# Antibody replacements against a SUF Fe-S cluster assembly protein

Target, a bacterial SUF system NifU family Fe-S cluster assembly protein: MSLEDLYRSVILDHYRSARNKGTIENPDFHAIGDNPACGDQLEVFISFSKDGTVGDVKWNGEGCAICCASSSIMTESVKEKSKQQIFELCEKVKRLIKGEPLDPSEKDDLGELVVLEGVSKFPVRVKCATLPWVSIEIALQGKKEASTE

Starting antibody Fv, each chain numbered sequentially: VH: EVQLQESGPSLVKPSQTLSLTCSVTGDSIIWDNWSWIRKFPGNKLEYMGYISFDEGTYYHPSLKSRISITRDTSKNQYYLQLNSVTTEDTATYYCASGSLVVWGAGTTVTVSS VL: DIVLTQSPATLSVTPGDSVSLSCRASQSVERKLHWYQQKSHESPRLLIKYASTLQSGIPSRFSGSGSGTDFTLSINSVETEDFGMYFCQQSYNDDRTFGGGTKLEIK

Here is the predicted structure of the unmutated complex.
Amino acid sequence: MSLEDLYRSVILDHYRSARNKGTIENPDFHAIGDNPACGDQLEVFISFSKDGTVGDVKWNGEGCAICCASSSIMTESVKEKSKQQIFELCEKVKRLIKGEPLDPSEKDDLGELVVLEGVSKFPVRVKCATLPWVSIEIALQGKKEASTE
Amino acid sequence: EVQLQESGPSLVKPSQTLSLTCSVTGDSIIWDNWSWIRKFPGNKLEYMGYISFDEGTYYHPSLKSRISITRDTSKNQYYLQLNSVTTEDTATYYCASGSLVVWGAGTTVTVSS
Amino acid sequence: DIVLTQSPATLSVTPGDSVSLSCRASQSVERKLHWYQQKSHESPRLLIKYASTLQSGIPSRFSGSGSGTDFTLSINSVETEDFGMYFCQQSYNDDRTFGGGTKLEIK
Repeated sequence: MSLEDLYRSVILDHYRSARNKGTIENPDFHAIGDNPACGDQLEVFISFSKDGTVGDVKWNGEGCAICCASSSIMTESVKEKSKQQIFELCEKVKRLIKGEPLDPSEKDDLGELVVLEGVSKFPVRVKCATLPWVSIEIALQGKKEASTE
Repeated sequence: EVQLQESGPSLVKPSQTLSLTCSVTGDSIIWDNWSWIRKFPGNKLEYMGYISFDEGTYYHPSLKSRISITRDTSKNQYYLQLNSVTTEDTATYYCASGSLVVWGAGTTVTVSS
Repeated sequence: DIVLTQSPATLSVTPGDSVSLSCRASQSVERKLHWYQQKSHESPRLLIKYASTLQSGIPSRFSGSGSGTDFTLSINSVETEDFGMYFCQQSYNDDRTFGGGTKLEIK
């Protein structure tokens, strides 16, 4: 199995499973994200435990396959992280998706998230993949709306 | 920039199969759903169906017995087949991205003896 | 089966008028209702997604509102390039039904 086949397999798995799709009643943070270029719209919900790490995280909405897979990947990857760890993760993931260089230690930190690098050659899919990550960043800043524009 | 372009015959005889191609540039078809839509004389739009990025399909119930949507990822193309056409299938046919944000220019197909 | 009913079928206006186009769904489609413009000899152009989200490159004189079953597209101060057909479309289910359209024409 080539590396590209493996990446596609992971993305397909997340699309089909739609992990953490749902809502949270009275979340600590919530935002709506829009990607007008692909017509994606999603919501992100997050609540923290007393120790300052993610207690629950959900996403809901509609979008292309990449947007949905990236939302599933994002919500899995932020579990048990602190707010600051999430901001640091989002910065690395956005560089990965845009095709910007990451050193080997940064790629090791990303683990399975490296599958998202395959979208970088299509600018419209970069916006699809980044939407959940921009949305969670904006939510954690206390803002209600995010856009890939 | 993403562009979609329909190609195929402009004239098809009744009872034949209408076959259209949508060529996609600026994007890979493997990461989205891809749609076919048609506009009848009199400005009525009908959503015909889609092929998903994992090759699942949805077909409008009124067409389900006659329609097939397939793709060829090596050519970055997807296809419409509509079997057993009648004059009522005369329309402008559009391909579009799954969210219907990006549309092809459309191709007018006449079904006539 | 979800049916979208657009009214009026034809709306005749003078440039500079403000107008509202109606789309009514036979059952709730939540906010999964979208608006398209189609001018003669052109492909449909997405104006509004998810009831109220204005798309890139669409003039701010266009706006959308509503949820559930009743939706409105508003054009503040119609310009000559706005004449044409307007369609609503739902994505609540896979049928992705279009409305019958409203023709916006010069009076």

All structures and binding outcomes here are computed predictions, not laboratory measurements.

## Heavy-chain Asp32Trp

Problem: Is this mutant predicted to bind better than its parent, the starting design, worse, or the same?

Solution: Much worse. Tryptophan touches target Cys38, Cys64 and Arg125 but loses aspartate's salt bridge to Arg125. Extra packing apparently cannot replace that charge pair.

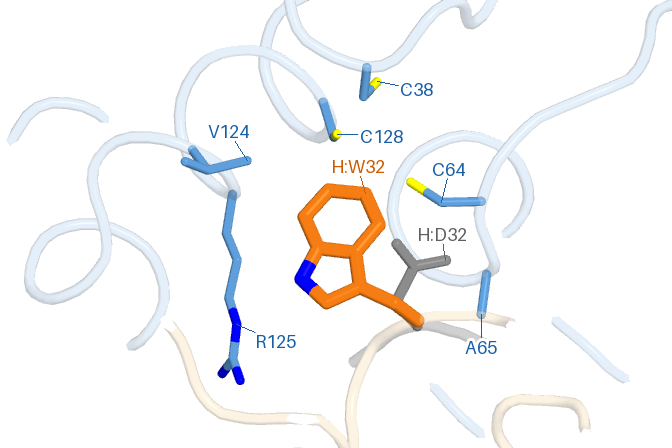
Heavy-chain Asp32Trp (old side chain gray, new orange) with target Cys38, Cys64 and Arg125 (blue). Each close-up shows one of several predicted models, with close polar atoms joined by dashes; the text follows the consensus of the predictions, so the two can differ.

## Light-chain Asp95Ser

Problem: Does this replacement raise predicted affinity?

Solution: No, it is essentially unchanged, so the parent stays. Neither side chain at this CDR-L3 position makes lasting contact with the target.

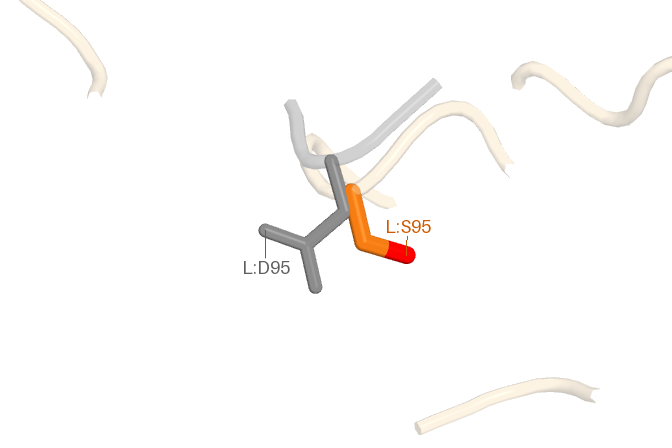
Light-chain Asp95Ser, with no target residue close enough to draw.

## Heavy-chain Phe53Tyr

Problem: How is this mutant expected to bind compared with the parent?

Solution: About equally, so Phe53 stays. Both rings lie against target Leu12, Tyr15 and Ala65, and the hydroxyl finds no partner.

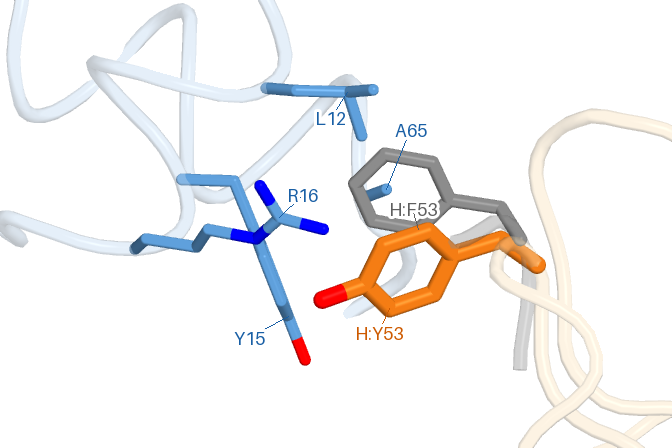
Heavy-chain Phe53Tyr with target Leu12, Tyr15 and Ala65.

## Heavy-chain Trp31Phe and light-chain Arg31His

Problem: Is predicted binding better, worse or the same with both replacements?

Solution: Better, and this mutant becomes the parent. In CDR-H1, tryptophan touches target Arg8, Ile66 and Arg125. Phenylalanine trades Arg8 for Leu6, Ile11 and Phe122 and adds a backbone hydrogen bond to Ala65, suggesting a closer hydrophobic fit.

Neither residue at light-chain 31 makes steady contact. Elsewhere, light-chain Ser56 gains a hydrogen bond to target Glu149, while light-chain Thr53 and Ser91 lose theirs. Neither replacement is tested alone, so the gain belongs to the pair.

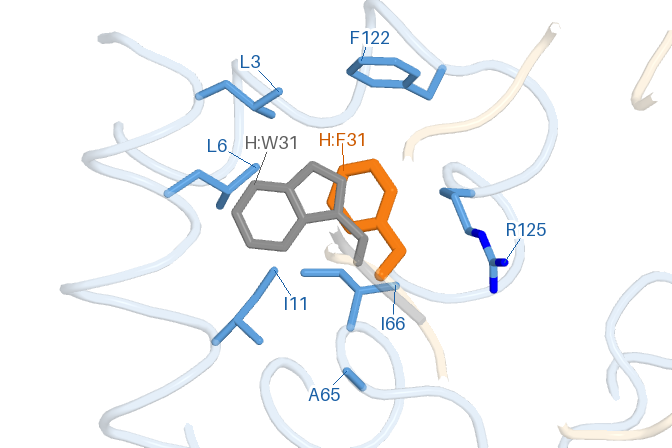
Heavy-chain Trp31Phe with target Leu6, Ile11, Ile66 and Phe122.

## Heavy-chain Phe31Trp and Asp54Ser

Problem: Do these replacements improve predicted affinity?

Solution: No, they reduce it. Tryptophan keeps most of phenylalanine's contacts but exchanges target Leu6 for Tyr7 and Arg8. Heavy-chain 54 only grazes the target before and after. The larger ring may fit less well, but either replacement could be responsible.

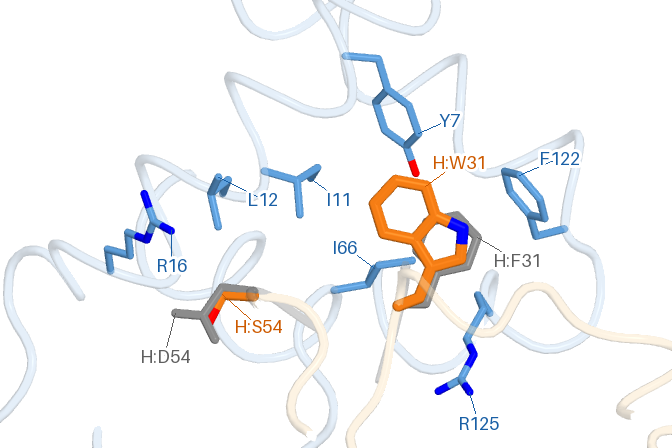
Heavy-chain Phe31Trp and Asp54Ser with target Tyr7, Ile11, Arg16 and Phe122.

## Light-chain Ser56Arg

Problem: How does this mutant's modelled binding compare with the parent's?

Solution: It is similar, so Ser56 stays. A salt bridge replaces the hydrogen bond to target Glu149, but arginine also approaches target Lys127, whose repulsion may cancel the benefit.

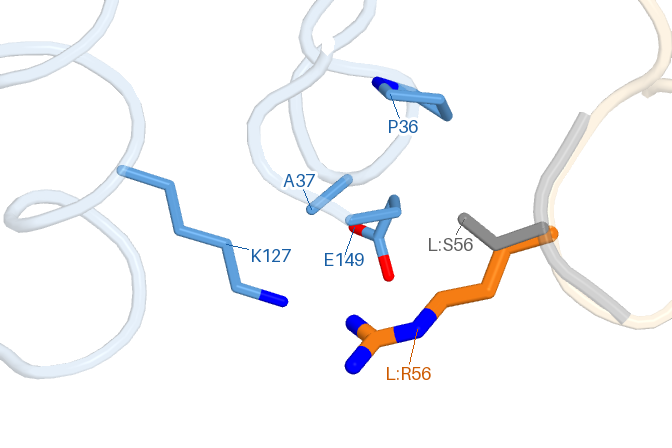
Light-chain Ser56Arg with target Lys127 and Glu149.

## Heavy-chain Asp54Leu

Problem: Is this mutant predicted to bind better, worse or the same?

Solution: Worse. Aspartate only brushes the target, whereas leucine rests against target Leu12 and Tyr15. These added contacts do not explain the decline.

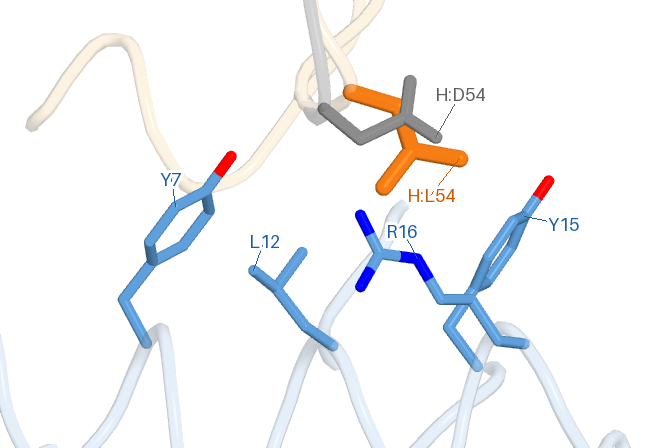
Heavy-chain Asp54Leu with target Leu12, Tyr15 and Arg16.

## Heavy-chain Phe31Leu and Phe53Gly

Problem: Does this pair bring a gain in computed affinity?

Solution: No, affinity falls. Leu31 retains only target Phe122 and Arg125. Gly53 keeps a backbone hydrogen bond to target Tyr7 but loses Ile11, Leu12, Tyr15 and Ala65. Reduced hydrophobic burial at either or both positions is the likely cause.

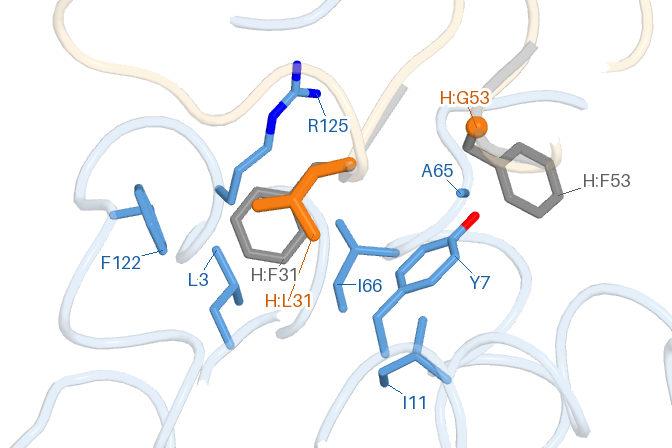
Heavy-chain Phe31Leu and Phe53Gly with target Tyr7, Ile11, Phe122 and Arg125.

## Heavy-chain Ser99Asp

Problem: How is this mutant predicted to bind relative to the parent?

Solution: Far more weakly. This CDR-H3 serine hydrogen-bonds to the backbone of target Cys38. Aspartate loses that bond and sits near target Asp40, probably repelling it. Light-chain hydrogen bonds to target Glu62 and Glu149 also disappear.

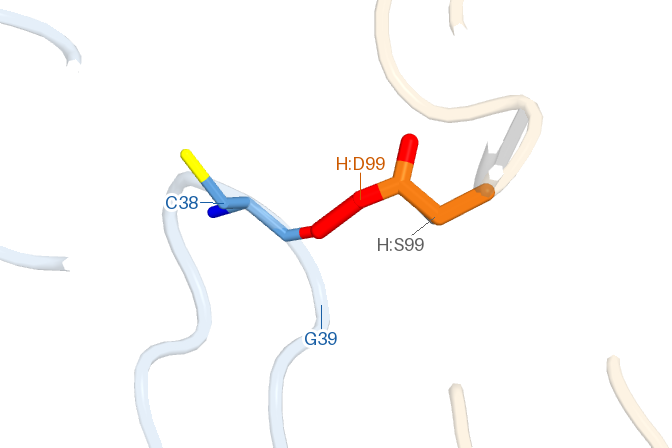
Heavy-chain Ser99Asp with target Cys38 and Gly39.

## Light-chain Lys49Leu

Problem: Does this framework replacement leave predicted binding better, worse or the same?

Solution: About the same, so Lys49 stays. Both residues touch target Gly39, suggesting the charge is dispensable. Light-chain Gln55 gains a hydrogen bond to target Pro36, while light-chain Tyr50 loses its bond to Glu62.

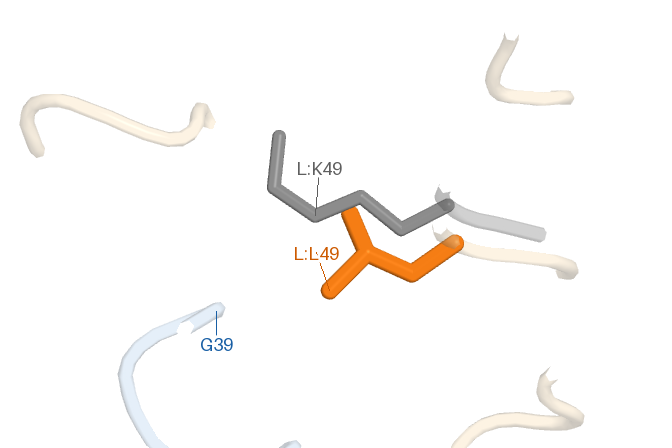
Light-chain Lys49Leu with target Gly39.

## Light-chain Lys32Tyr and Ser56Thr

Problem: Do these replacements increase modelled affinity?

Solution: No, they lower it. Tyrosine still touches target Glu62 but cannot form lysine's salt bridge, and threonine loses serine's hydrogen bond to target Glu149. Either loss could contribute.

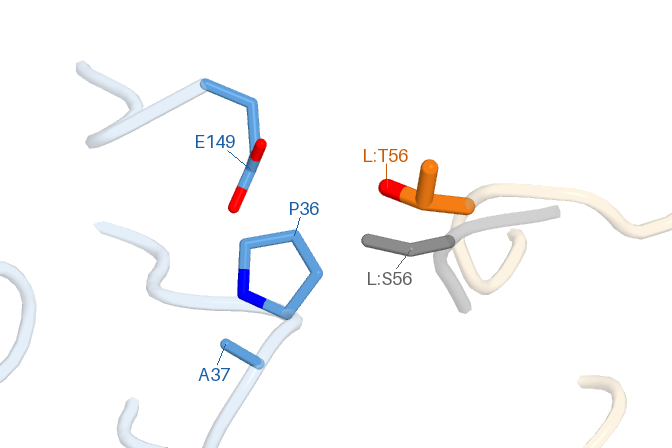
Light-chain Ser56Thr with target Pro36, Ala37 and Glu149.

## Heavy-chain Phe31Tyr and light-chain Ser56Lys

Problem: How does this mutant's expected binding compare with the parent's?

Solution: It is weaker. Tyrosine reaches target Tyr7 and hydrogen-bonds to the Gly118 backbone, but loses Leu6, Ile11 and the Ala65 bond. Lysine forms a salt bridge with target Glu149. The hydroxyl may suit the hydrophobic site poorly, though its effect is not isolated.

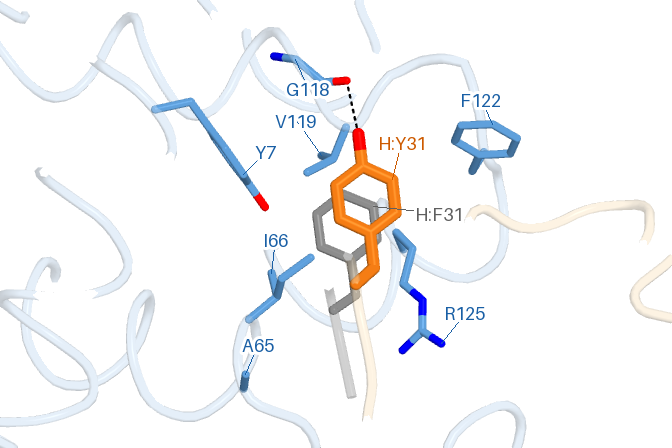
Heavy-chain Phe31Tyr with target Tyr7, Ile66, Gly118 and Phe122.

## Heavy-chain Asp32Glu

Problem: Is predicted binding better, worse or the same with glutamate?

Solution: Worse. Glutamate still touches target Cys64 but loses the Arg125 salt bridge, and light-chain Ser56 releases target Glu149. Side-chain length seems to matter as well as charge.

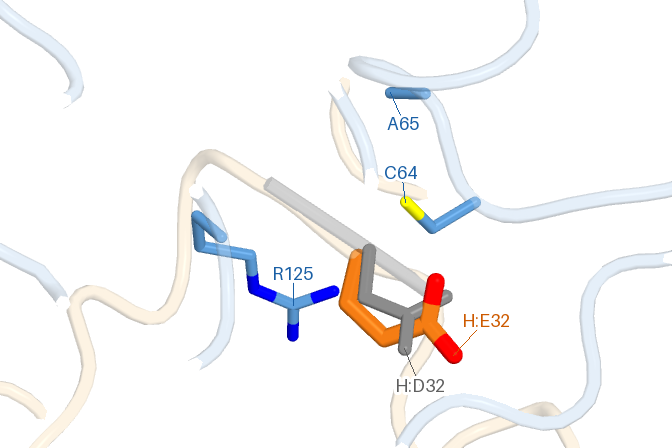
Heavy-chain Asp32Glu with target Cys64, Ala65 and Arg125.

## Heavy-chain Asp32Asn and light-chain Tyr50Ile

Problem: Does this mutant gain predicted affinity?

Solution: No, it loses a great deal. Asparagine lacks the charge that pairs with target Arg125, and isoleucine lacks the hydroxyl that bonds to target Glu62. Both may matter, but the mutant cannot be placed reliably, so its contacts are unknown.

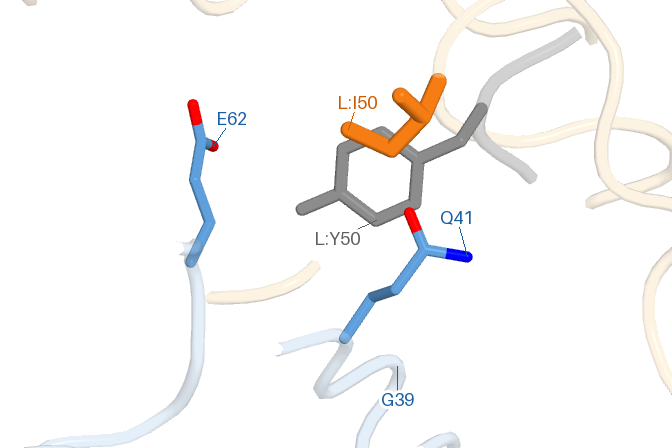
Light-chain Tyr50Ile with target Gly39, Gln41 and Glu62.

## Heavy-chain Asp32Phe and light-chain Thr53Ser

Problem: How is this mutant expected to bind relative to the parent?

Solution: Much more weakly, with no dependable bound structure. In the parent, Thr53 only skims target Asp34 and Gln41, so losing the charge facing target Arg125 is the likelier, though unproven, cause.

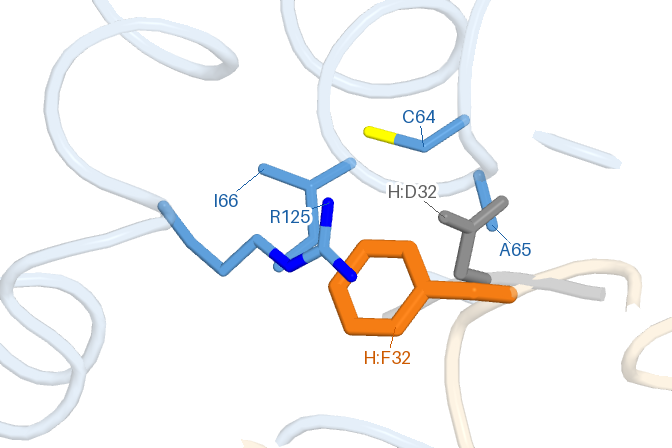
Heavy-chain Asp32Phe with target Cys64, Ile66 and Arg125.

## Heavy-chain Phe53Ile

Problem: Is this mutant's computed binding better, worse or the same?

Solution: Better, and it becomes the parent. Isoleucine gives up target Leu12 but keeps Ile11, Tyr15, Ala65 and the backbone bond to Tyr7. Heavy-chain Phe31 now also reaches target Val119, so the smaller, branched side chain may let the neighboring loop settle closer.

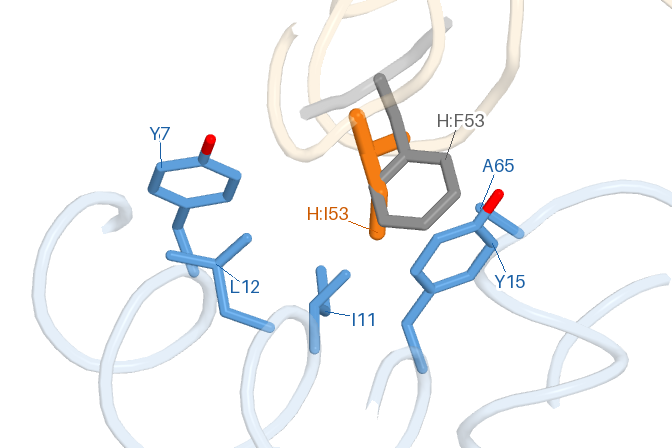
Heavy-chain Phe53Ile with target Tyr7, Ile11, Tyr15 and Ala65.

## Heavy-chain Asp27Lys and light-chain Lys32Arg

Problem: Do these replacements raise predicted affinity?

Solution: No, it drops sharply. In the parent, Asp27 forms a salt bridge with target Arg125, and Lys32 with target Glu62. Reversing the first charge seems more disruptive than conserving the second, but the effects are not separated and the mutant's placement is uncertain.

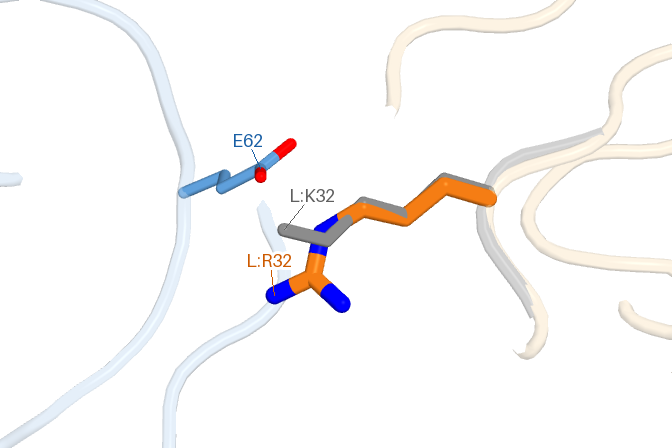
Light-chain Lys32Arg, overlaid on the parent's pose, with target Glu62.

## What this target wants from a binder

The best design carries heavy-chain Trp31Phe and Phe53Ile with light-chain Arg31His. It is predicted to bind better than the start, through a confidently modelled interface in which light-chain His31 hydrogen-bonds to target Gln41.

Final sequence: VH: EVQLQESGPSLVKPSQTLSLTCSVTGDSIIFDNWSWIRKFPGNKLEYMGYISIDEGTYYHPSLKSRISITRDTSKNQYYLQLNSVTTEDTATYYCASGSLVVWGAGTTVTVSS VL: DIVLTQSPATLSVTPGDSVSLSCRASQSVEHKLHWYQQKSHESPRLLIKYASTLQSGIPSRFSGSGSGTDFTLSINSVETEDFGMYFCQQSYNDDRTFGGGTKLEIK

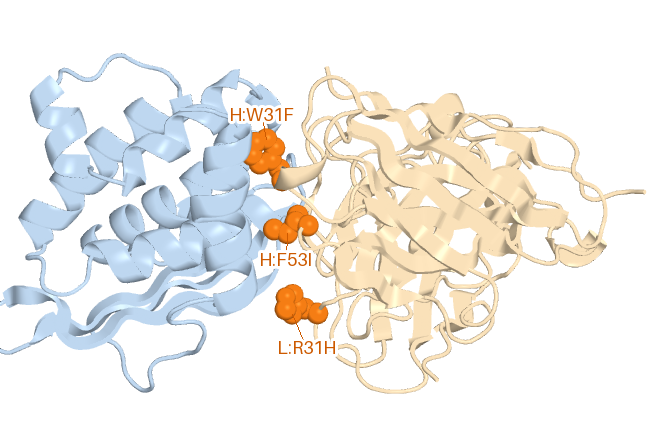
The final complex, with target pale blue, binder pale orange and changed side chains as orange spheres.

The predictions favor hydrophobic side chains against the target's helices: phenylalanine at heavy-chain 31, among target Leu6, Ile11, Ile66 and Val119, and isoleucine at heavy-chain 53, beside target Tyr15. They also favor precise polar partners, most clearly heavy-chain Asp32 for target Arg125 and a small, neutral heavy-chain Ser99 for the target Cys38 backbone. The salt bridges of heavy-chain Asp27 and light-chain Lys32 look worth keeping, although their support, like that for Phe31, comes from paired replacements.

The predictions disfavor replacing heavy-chain Asp32, even with glutamate, placing an acid near target Asp40, or putting leucine at heavy-chain 54. Light-chain 49, 56 and 95 tolerate the single replacements tried, without gain.